The target is an Lrp/AsnC family transcriptional regulator from Actinomycetota.

Target sequence: MDAYVYLQIAPGTMNGVLAGLASSSQVRRAIPVIGAWDVMVHAEGPDLATIAIQVLSGIHHVPGVLRTMTAPVVPPDRIDAQGWGASRAPAMIGDACYVHIKAEAGAAGGIAERLGEISNVSGTAVLGGGYDLLACVPQPWEAASAVILEEIQPLPGVISTDTLISIAYEEPDEDRDQFSAWT

Starting minibinder sequence: MSEEQKKIEKELKKLNKEYRKLQAKNQKILEKMDKKLKSGGEISDEDLKELKEVFEKVMETYMKIRELRKKQ

Predicted starting complex, target first:
């Protein structure tokens, strides 16, 4: 089971928060974002309760975490989504747009099917809280904005979108004696 | 005209209201757990049980809505 955890963090704490999350074996990926939240976390576990214990407890021991929101992914076997594919949960990558969708009640399944038809959408998840859907447009904002405005927002049942823009984040490669060009 | 379609629409409105209520309850449970952890407390077995039960109801209600919409 997948969930996405959204963090609001204290000013000046980004590196410490990301380092603290990287030490947690329960967090699959954490990445800084620009928008309504500061960090997106991709968590994985057998169920939501296990994710809540293993991930949220770890996150709250990290100094600088002010607020969290957890959006569990509705498992694909519960969605009957032949058009969505089994690998639809978006991976956390840099320089991509994570489009959070609020949908008309009951519309999320139809929206997810249509999202799967958009070639510029690399992954989709139906969420059981927070937002109704998450879609990844694996392009920087300049290119992704056209996809959002022209292909996502006009879909029947989409009420609004809220986009988090991921930032490329690389840690130093100790085996190469080189630093990341990021930050 | 169609009494079945009117009945389906009425049931969809009821299920959609319940779905949003369950989503909000699920988020409140998660927020409560977040607050307890921030204050140095621990997540209880009852917190976990409630979270499991509410999220299962979220998923079940979503599936009911989707199945019912196929009949429209």
């Amino acid at each position: 089971m997948d969930a996405y955890v959204y963090l609001q963090i204290a000013p000046g704490t980004m590196n410490g928060v990301l380092a603290g999350l990287a030490s947690s074996s329960q967090v699959r990926r954490a990445i800084p974002v620009i928008g309504a939240w500061d960090v997106m976390v991709h968590a994985e576990g057998p169920d939501l309760a296990t994710i809540a214990i293993q991930v949220l407890s770890g996150i709250h021991h990290v100094p600088g975490v002010l607020r969290t929101m957890t959006a569990p992914v509705v498992p694909p076997d519960r969605i009957d989504a032949q058009g969505w594919g089994a690998s639809r949960a978006p991976a956390m990558i840099g320089d991509a747009c994570y489009v959070h969708i609020k949908a008309e009640a009951g519309a999320a399944g139809g929206i997810a099917e249509r999202l799967g038809e958009i070639s510029n959408v690399s992954g989709t998840a139906v969420l059981g809280g927070g937002y109704d859907l998450l879609a990844c447009v694996p392009q920087p904002w300049e290119a992704a904005s056209a996809v959002i405005l022209e292909e996502i927002q006009p879909l029947p049942g989409v009420i609004s979108t809220d986009t988090l823009i991921s930032i490329a984040y690389e840690e130093p490669d100790e085996d190469r004696d080189q630093f990341s060009a990021w930050t | 005209m169609s009494e079945e379609q009117k009945k389906i629409e009425k049931e969809l409105k009821k299920l959609n209201k319940e779905y949003r209520k369950l989503q909000a309850k699920n988020q409140k449970i998660l927020e409560k757990m977040d607050k307890k952890l921030k204050s140095g407390g621990e997540i209880s077995d009852e917190d976990l049980k409630e979270l499991k039960e509410v999220f299962e109801k979220v998923m079940e209600t979503y599936m009911k809505i989707r199945e019912l919409r196929k009949k429209q």

All structures and binding effects described here are computed predictions, not experimental findings.

## Mutant 1: positions 52 and 69

K52N and R69V, both in the binder's second helix, greatly improve predicted binding. Lys52 only rested against target Ala49, whereas the shorter Asn52 hydrogen-bonds to target Asp47 and the backbone of Leu48 and Ala49. Val69 still touches target Gly106 but lacks the arginine's hydrogen bond to it. The new asparagine bonds plausibly explain the gain, though neither mutation is tested alone. Both are carried forward.

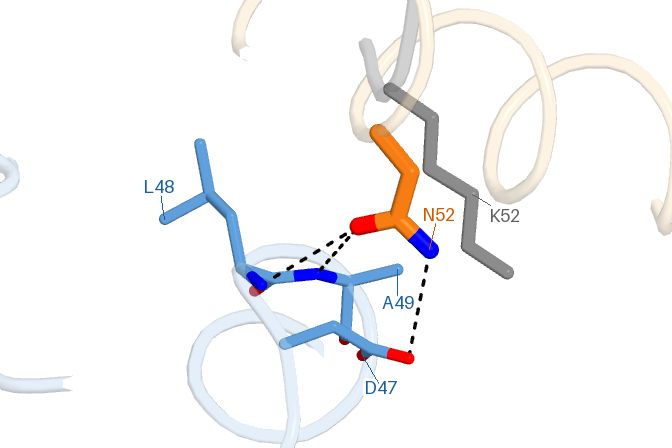
K52N (old side chain gray, new orange) beside target Asp47, Leu48 and Ala49 (blue). Only one of the repeated predictions is pictured each time, with dashes for its possible hydrogen bonds; only those that persist from model to model count as bonds in the text.

## Mutant 2: positions 16 and 23

With N16Y and Q23T in the first helix, predicted binding is reduced. Tyr16 lies against target Ala105 and Thr23 against target Gly128 and Gly129, just as their predecessors did. These contacts do not explain the decline, and the pair is dropped.

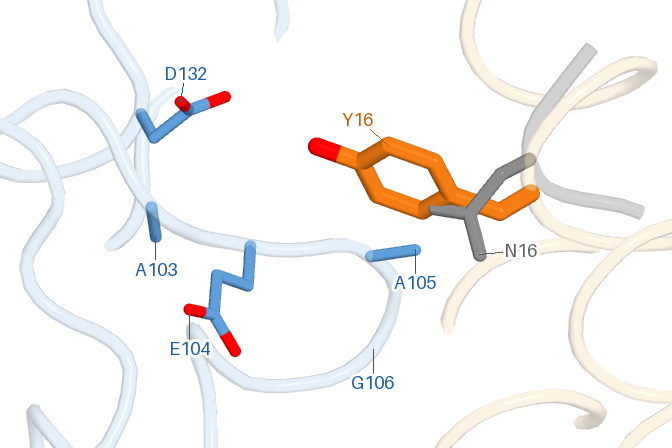
N16Y beside target residues Ala103 to Gly106.

## Mutant 3: positions 52 and 66

N52S and R66H sharply reduce predicted binding. Ser52 only grazes target Ala49 and makes none of the asparagine's hydrogen bonds. In the same helix, Arg66 formed salt bridges with target Asp77 and Glu113, while the shorter, mostly neutral His66 rests on target Trp84 instead. Either loss could be costly, and neither mutation is kept.

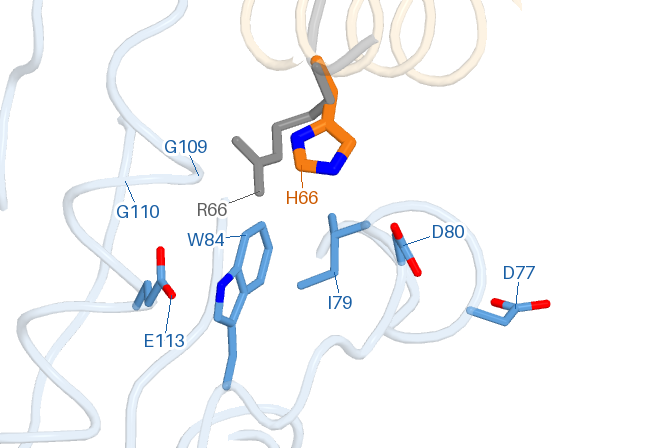
R66H among target Asp77, Asp80, Trp84 and Glu113.

## Mutant 4: positions 33, 37, 55 and 58

Predicted binding falls steeply with M33Q, L37V, F55K and V58A, which are discarded. The mutant cannot be placed reliably on the target. Previously, Met33 and Leu37 in the first helix covered parts of the target helix from Ala52 to His60, and Phe55 lay against target Met1, Leu48, Pro72 and Val74; Val58 was peripheral. Making all four smaller or more polar probably removes too much hydrophobic surface.

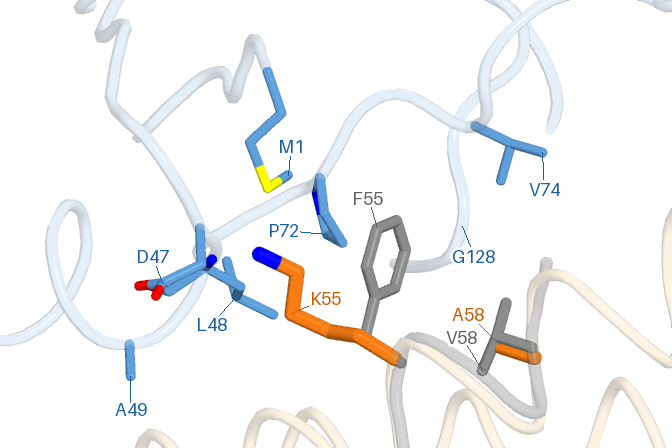
F55K and V58A, superimposed on the earlier design's pose, near target Met1, Leu48, Pro72 and Val74.

## Mutant 5: positions 38 and 66

Pairing K38H with R66H reduces predicted binding. Position 38, late in the first helix, has only marginal contact as either residue. His66 now leans on target Ile79, again without the salt bridges to Asp77 and Glu113, which makes it the likelier cause. The best design so far stands.

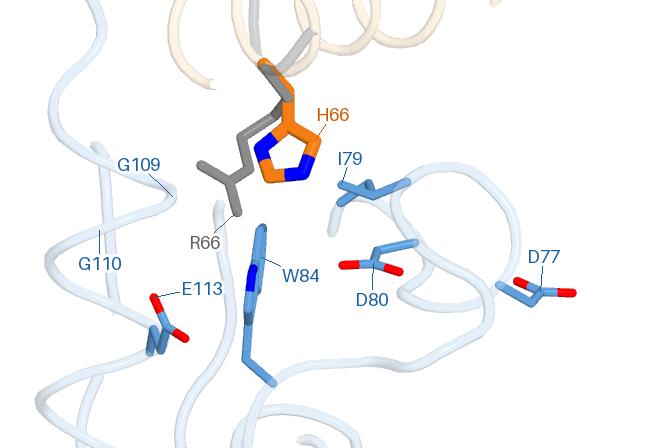
R66H near target Asp77, Ile79 and Glu113.

## Mutant 6: positions 43, 48, 55 and 58

I43M, L48Q, F55Y and V58I leave predicted binding essentially unchanged. Met43, in the binder's loop, keeps the contact with target Ile53, and Gln48 reaches Ile53 as well as Ala49. Tyr55 retains most of the phenylalanine's packing, trading target Val74 for a hydrogen bond to the Val73 backbone, while Ile58 stays peripheral. Preserving the ring may be why this set is tolerated, but it is not adopted.

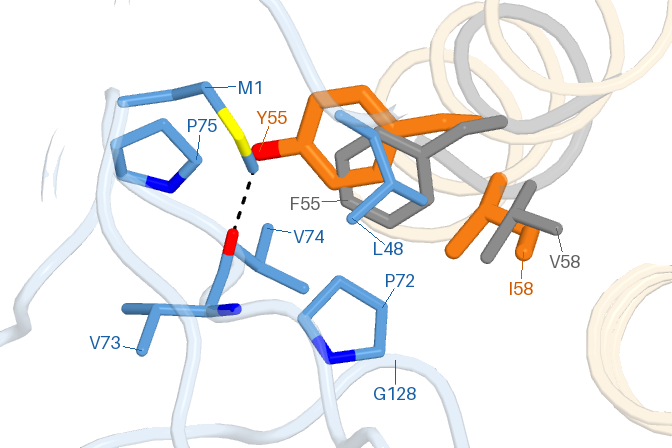
F55Y and V58I near target Met1, Leu48, Pro72, Val73 and Gly128.

## Mutant 7: positions 43 and 51

Predicted binding is about the same with I43V and L51I. Val43 still meets target Ile53, and Ile51, in the second helix, covers target Leu48 and Ala49 as the leucine did. Similar aliphatic side chains seem to serve equally here, and neither mutation is retained.

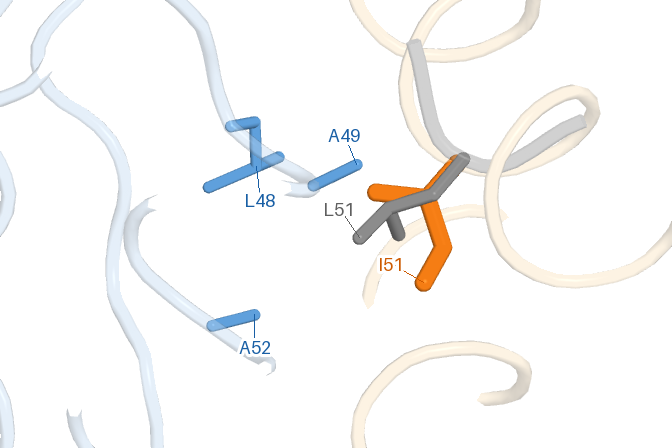
L51I beside target Leu48, Ala49 and Ala52.

## Mutant 8: positions 16 and 69

N16Y together with V69Q improves predicted binding. The larger Tyr16 extends the asparagine's contact with target Ala105 to Gly106. From the other helix, Gln69 replaces valine's packing with a hydrogen bond to the Gly106 backbone, which a polar side chain can readily reach at a glycine. Since N16Y also appeared in the unfavorable second mutant, its effect may depend on its partner. Both mutations join the best design so far.

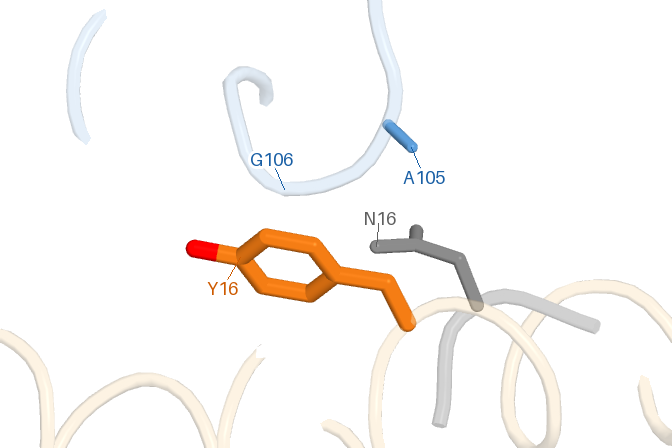
N16Y beside target Ala105 and Gly106.

## Mutant 9: positions 23 and 27

Q23T and Q27M make no appreciable difference to predicted binding. Thr23 preserves the contact with target Gly128. One helical turn along, Met27 gives up the glutamine's hydrogen bond to the target Thr70 backbone, keeps Gly129 and adds packing against Met69. The loss and gain may offset each other, and the pair is set aside.

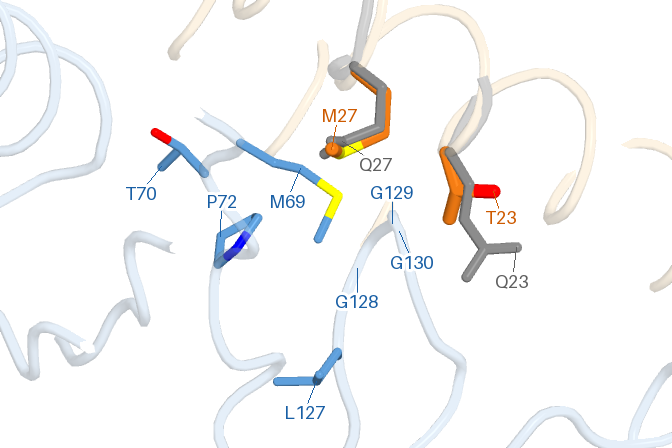
Q27M and Q23T near target Met69, Thr70, Gly128 and Gly129.

## Mutant 10: positions 23, 48, 62 and 70

The combination of Q23T, L48E, Y62F and K70R improves predicted binding. Thr23 stays on target Gly128, and Glu48 adds target Ile53 to the leucine's contact with Ala49. Phe62, lacking the hydroxyl, loses target Gly109 but remains on the hydrophobic Val74 and Val126. Lys70 only packed against target Ile79, whereas Arg70 also forms salt bridges with Asp77 and Asp80. That charge pairing is an attractive explanation, although it is not isolated. All four are carried forward.

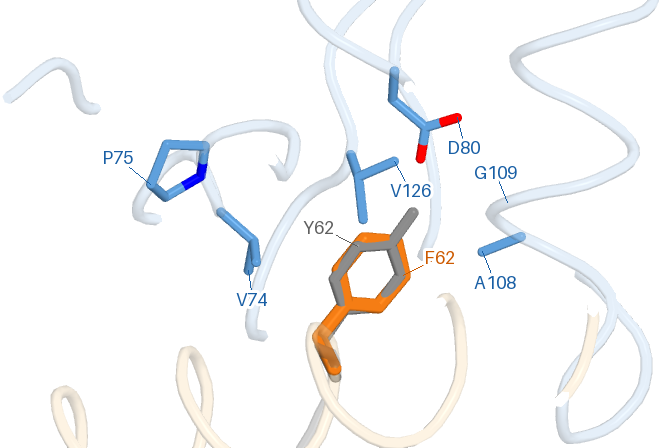
Y62F near target Val74, Gly109 and Val126.

## Mutant 11: positions 34 and 67

D34Y and E67D cause a large reduction in predicted binding and are rejected. Asp34, in the first helix, hydrogen-bonded to target His60 and Thr68; the bulky Tyr34 packs against both but bonds to neither. Glu67 only brushed target Asp77, and Asp67 has no persistent contact, so position 34 is the more probable source of the loss.

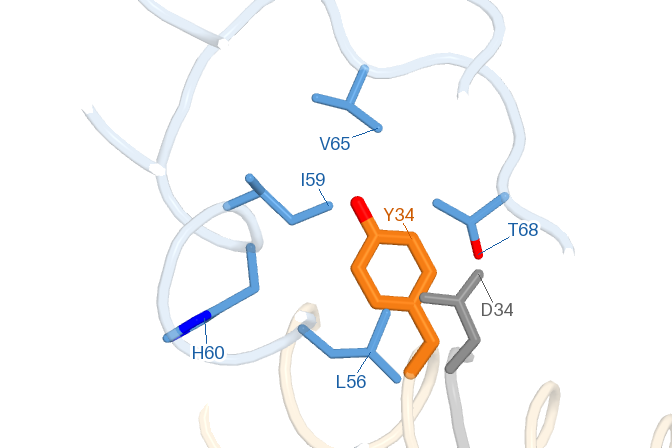
D34Y beside target Leu56, His60 and Thr68.

## Mutant 12: positions 63 and 66

Under M63A and R66H, predicted binding is reduced. Position 63 makes little contact before or after. Arg66, by now paired with target Asp80 and Glu113, gives way to a histidine with a hydrogen bond to the Asp80 backbone, and binder Arg70 also loses its bridge to Asp77. All three His66 mutants fare worse, suggesting that this acidic patch prefers a long, positive side chain. The mutations are dropped.

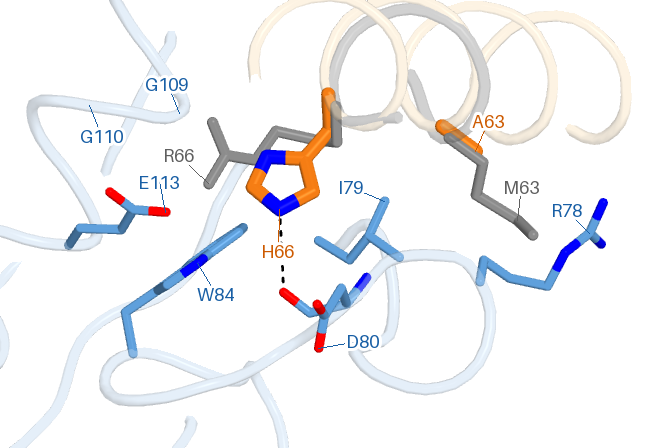
R66H and M63A near target Arg78, Ile79, Asp80 and Glu113.

## Mutant 13: positions 48, 51, 52 and 62

Predicted binding is greatly reduced by E48A, L51F, N52L and F62I, all in the second helix, and the binder shifts on the target. Ala48 keeps the glutamate's contacts, while Phe51 exchanges target Ala49 for Pro72. Leu52 cannot make the asparagine's hydrogen bonds to the backbone of target Leu48 and Ala49, and Ile62 largely loses the ring's packing on target Val74 and Val126. Several causes are possible, and none of the mutations is kept.

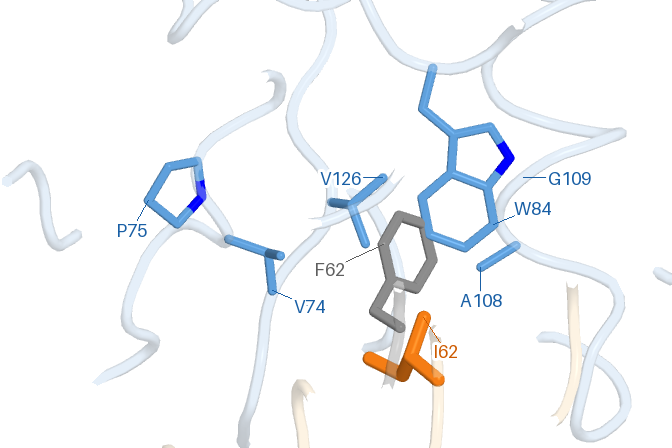
F62I near target Val74, Trp84 and Val126.

## Mutant 14: positions 16 and 51

Y16M with L51F severely reduces predicted binding, leaving no dependable bound structure. Methionine removes the ring that lay on target Ala105 and Gly106, and phenylalanine may be too bulky where Leu51 fitted against target Leu48 and Ala49. Both are discarded.

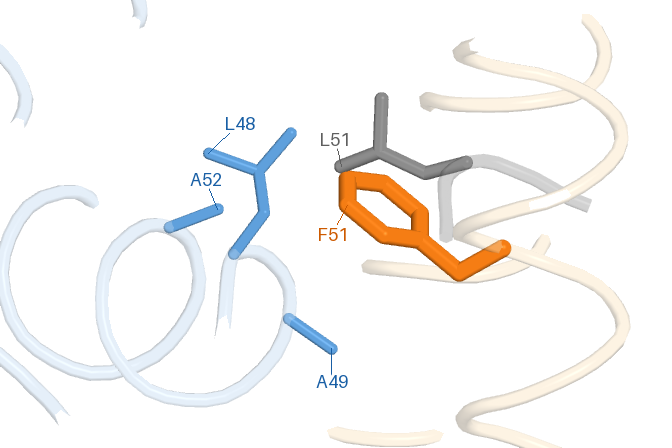
L51F beside target Leu48, Ala49 and Ala52.

## Mutant 15: positions 51 and 62

L51F and F62W bring a steep drop in predicted binding and are not adopted. The binder's position is again uncertain. Both mutations enlarge side chains that already packed on the target, Leu51 on Leu48 and Ala49, and Phe62 on Val74 and Val126. Every Phe51 mutant fares much worse, which suggests crowding there, although L51F is never tested alone and Trp62 may contribute.

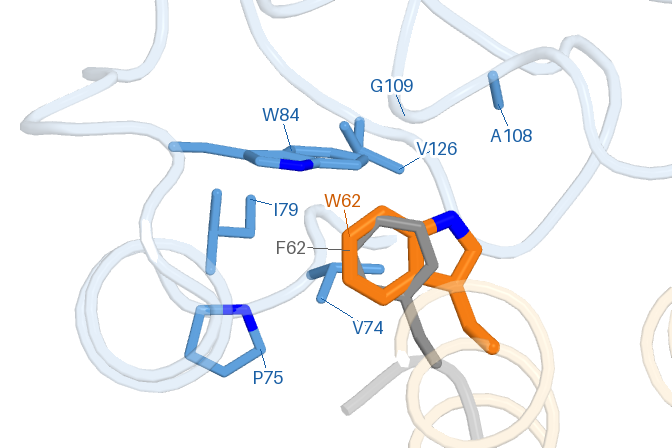
F62W near target Val74, Pro75 and Val126.

## What the predictions favor

The best design overall is mutant 10, which differs from the start by N16Y, Q23T, L48E, K52N, Y62F, R69Q and K70R. Its interface is modelled with confidence, and its predicted binding is greatly improved over the starting design.

Final sequence: MSEEQKKIEKELKKLYKEYRKLTAKNQKILEKMDKKLKSGGEISDEDEKELNEVFEKVMETFMKIRELQRKQ

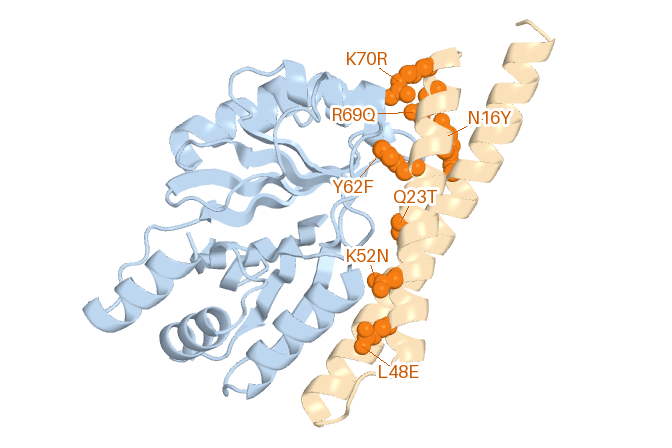
The final complex, with the target pale blue, the binder pale orange and the side chains that differ from the start as orange spheres.

The predictions favor a hydrophobic center: aromatic rings at binder position 55, against target Met1, Leu48 and Pro72, and at 62, against target Val74 and Val126. Leucine or isoleucine suits position 51, while Met33, Leu37 and a nonpolar residue at 43 cover the target helix around Ile53 and Leu56.

Around this center, they favor well-matched polar groups. Binder Asn52 bonds to the backbone of target Leu48 and Ala49, and Asp34 to target His60 and Thr68. Arginines at 66 and 70 complement target Asp77, Asp80 and Glu113, while Arg20, never varied, pairs with target Asp132. Tyr16 and Gln69 together engage the target loop at Ala105 and Gly106.

Positions 23, 27, 43 and 48 appear more permissive. With the caution that every mutation was tested alongside others, the predictions argue against phenylalanine at 51, histidine at 66, tyrosine at 34, serine or leucine at 52, and making the hydrophobic center smaller or charged.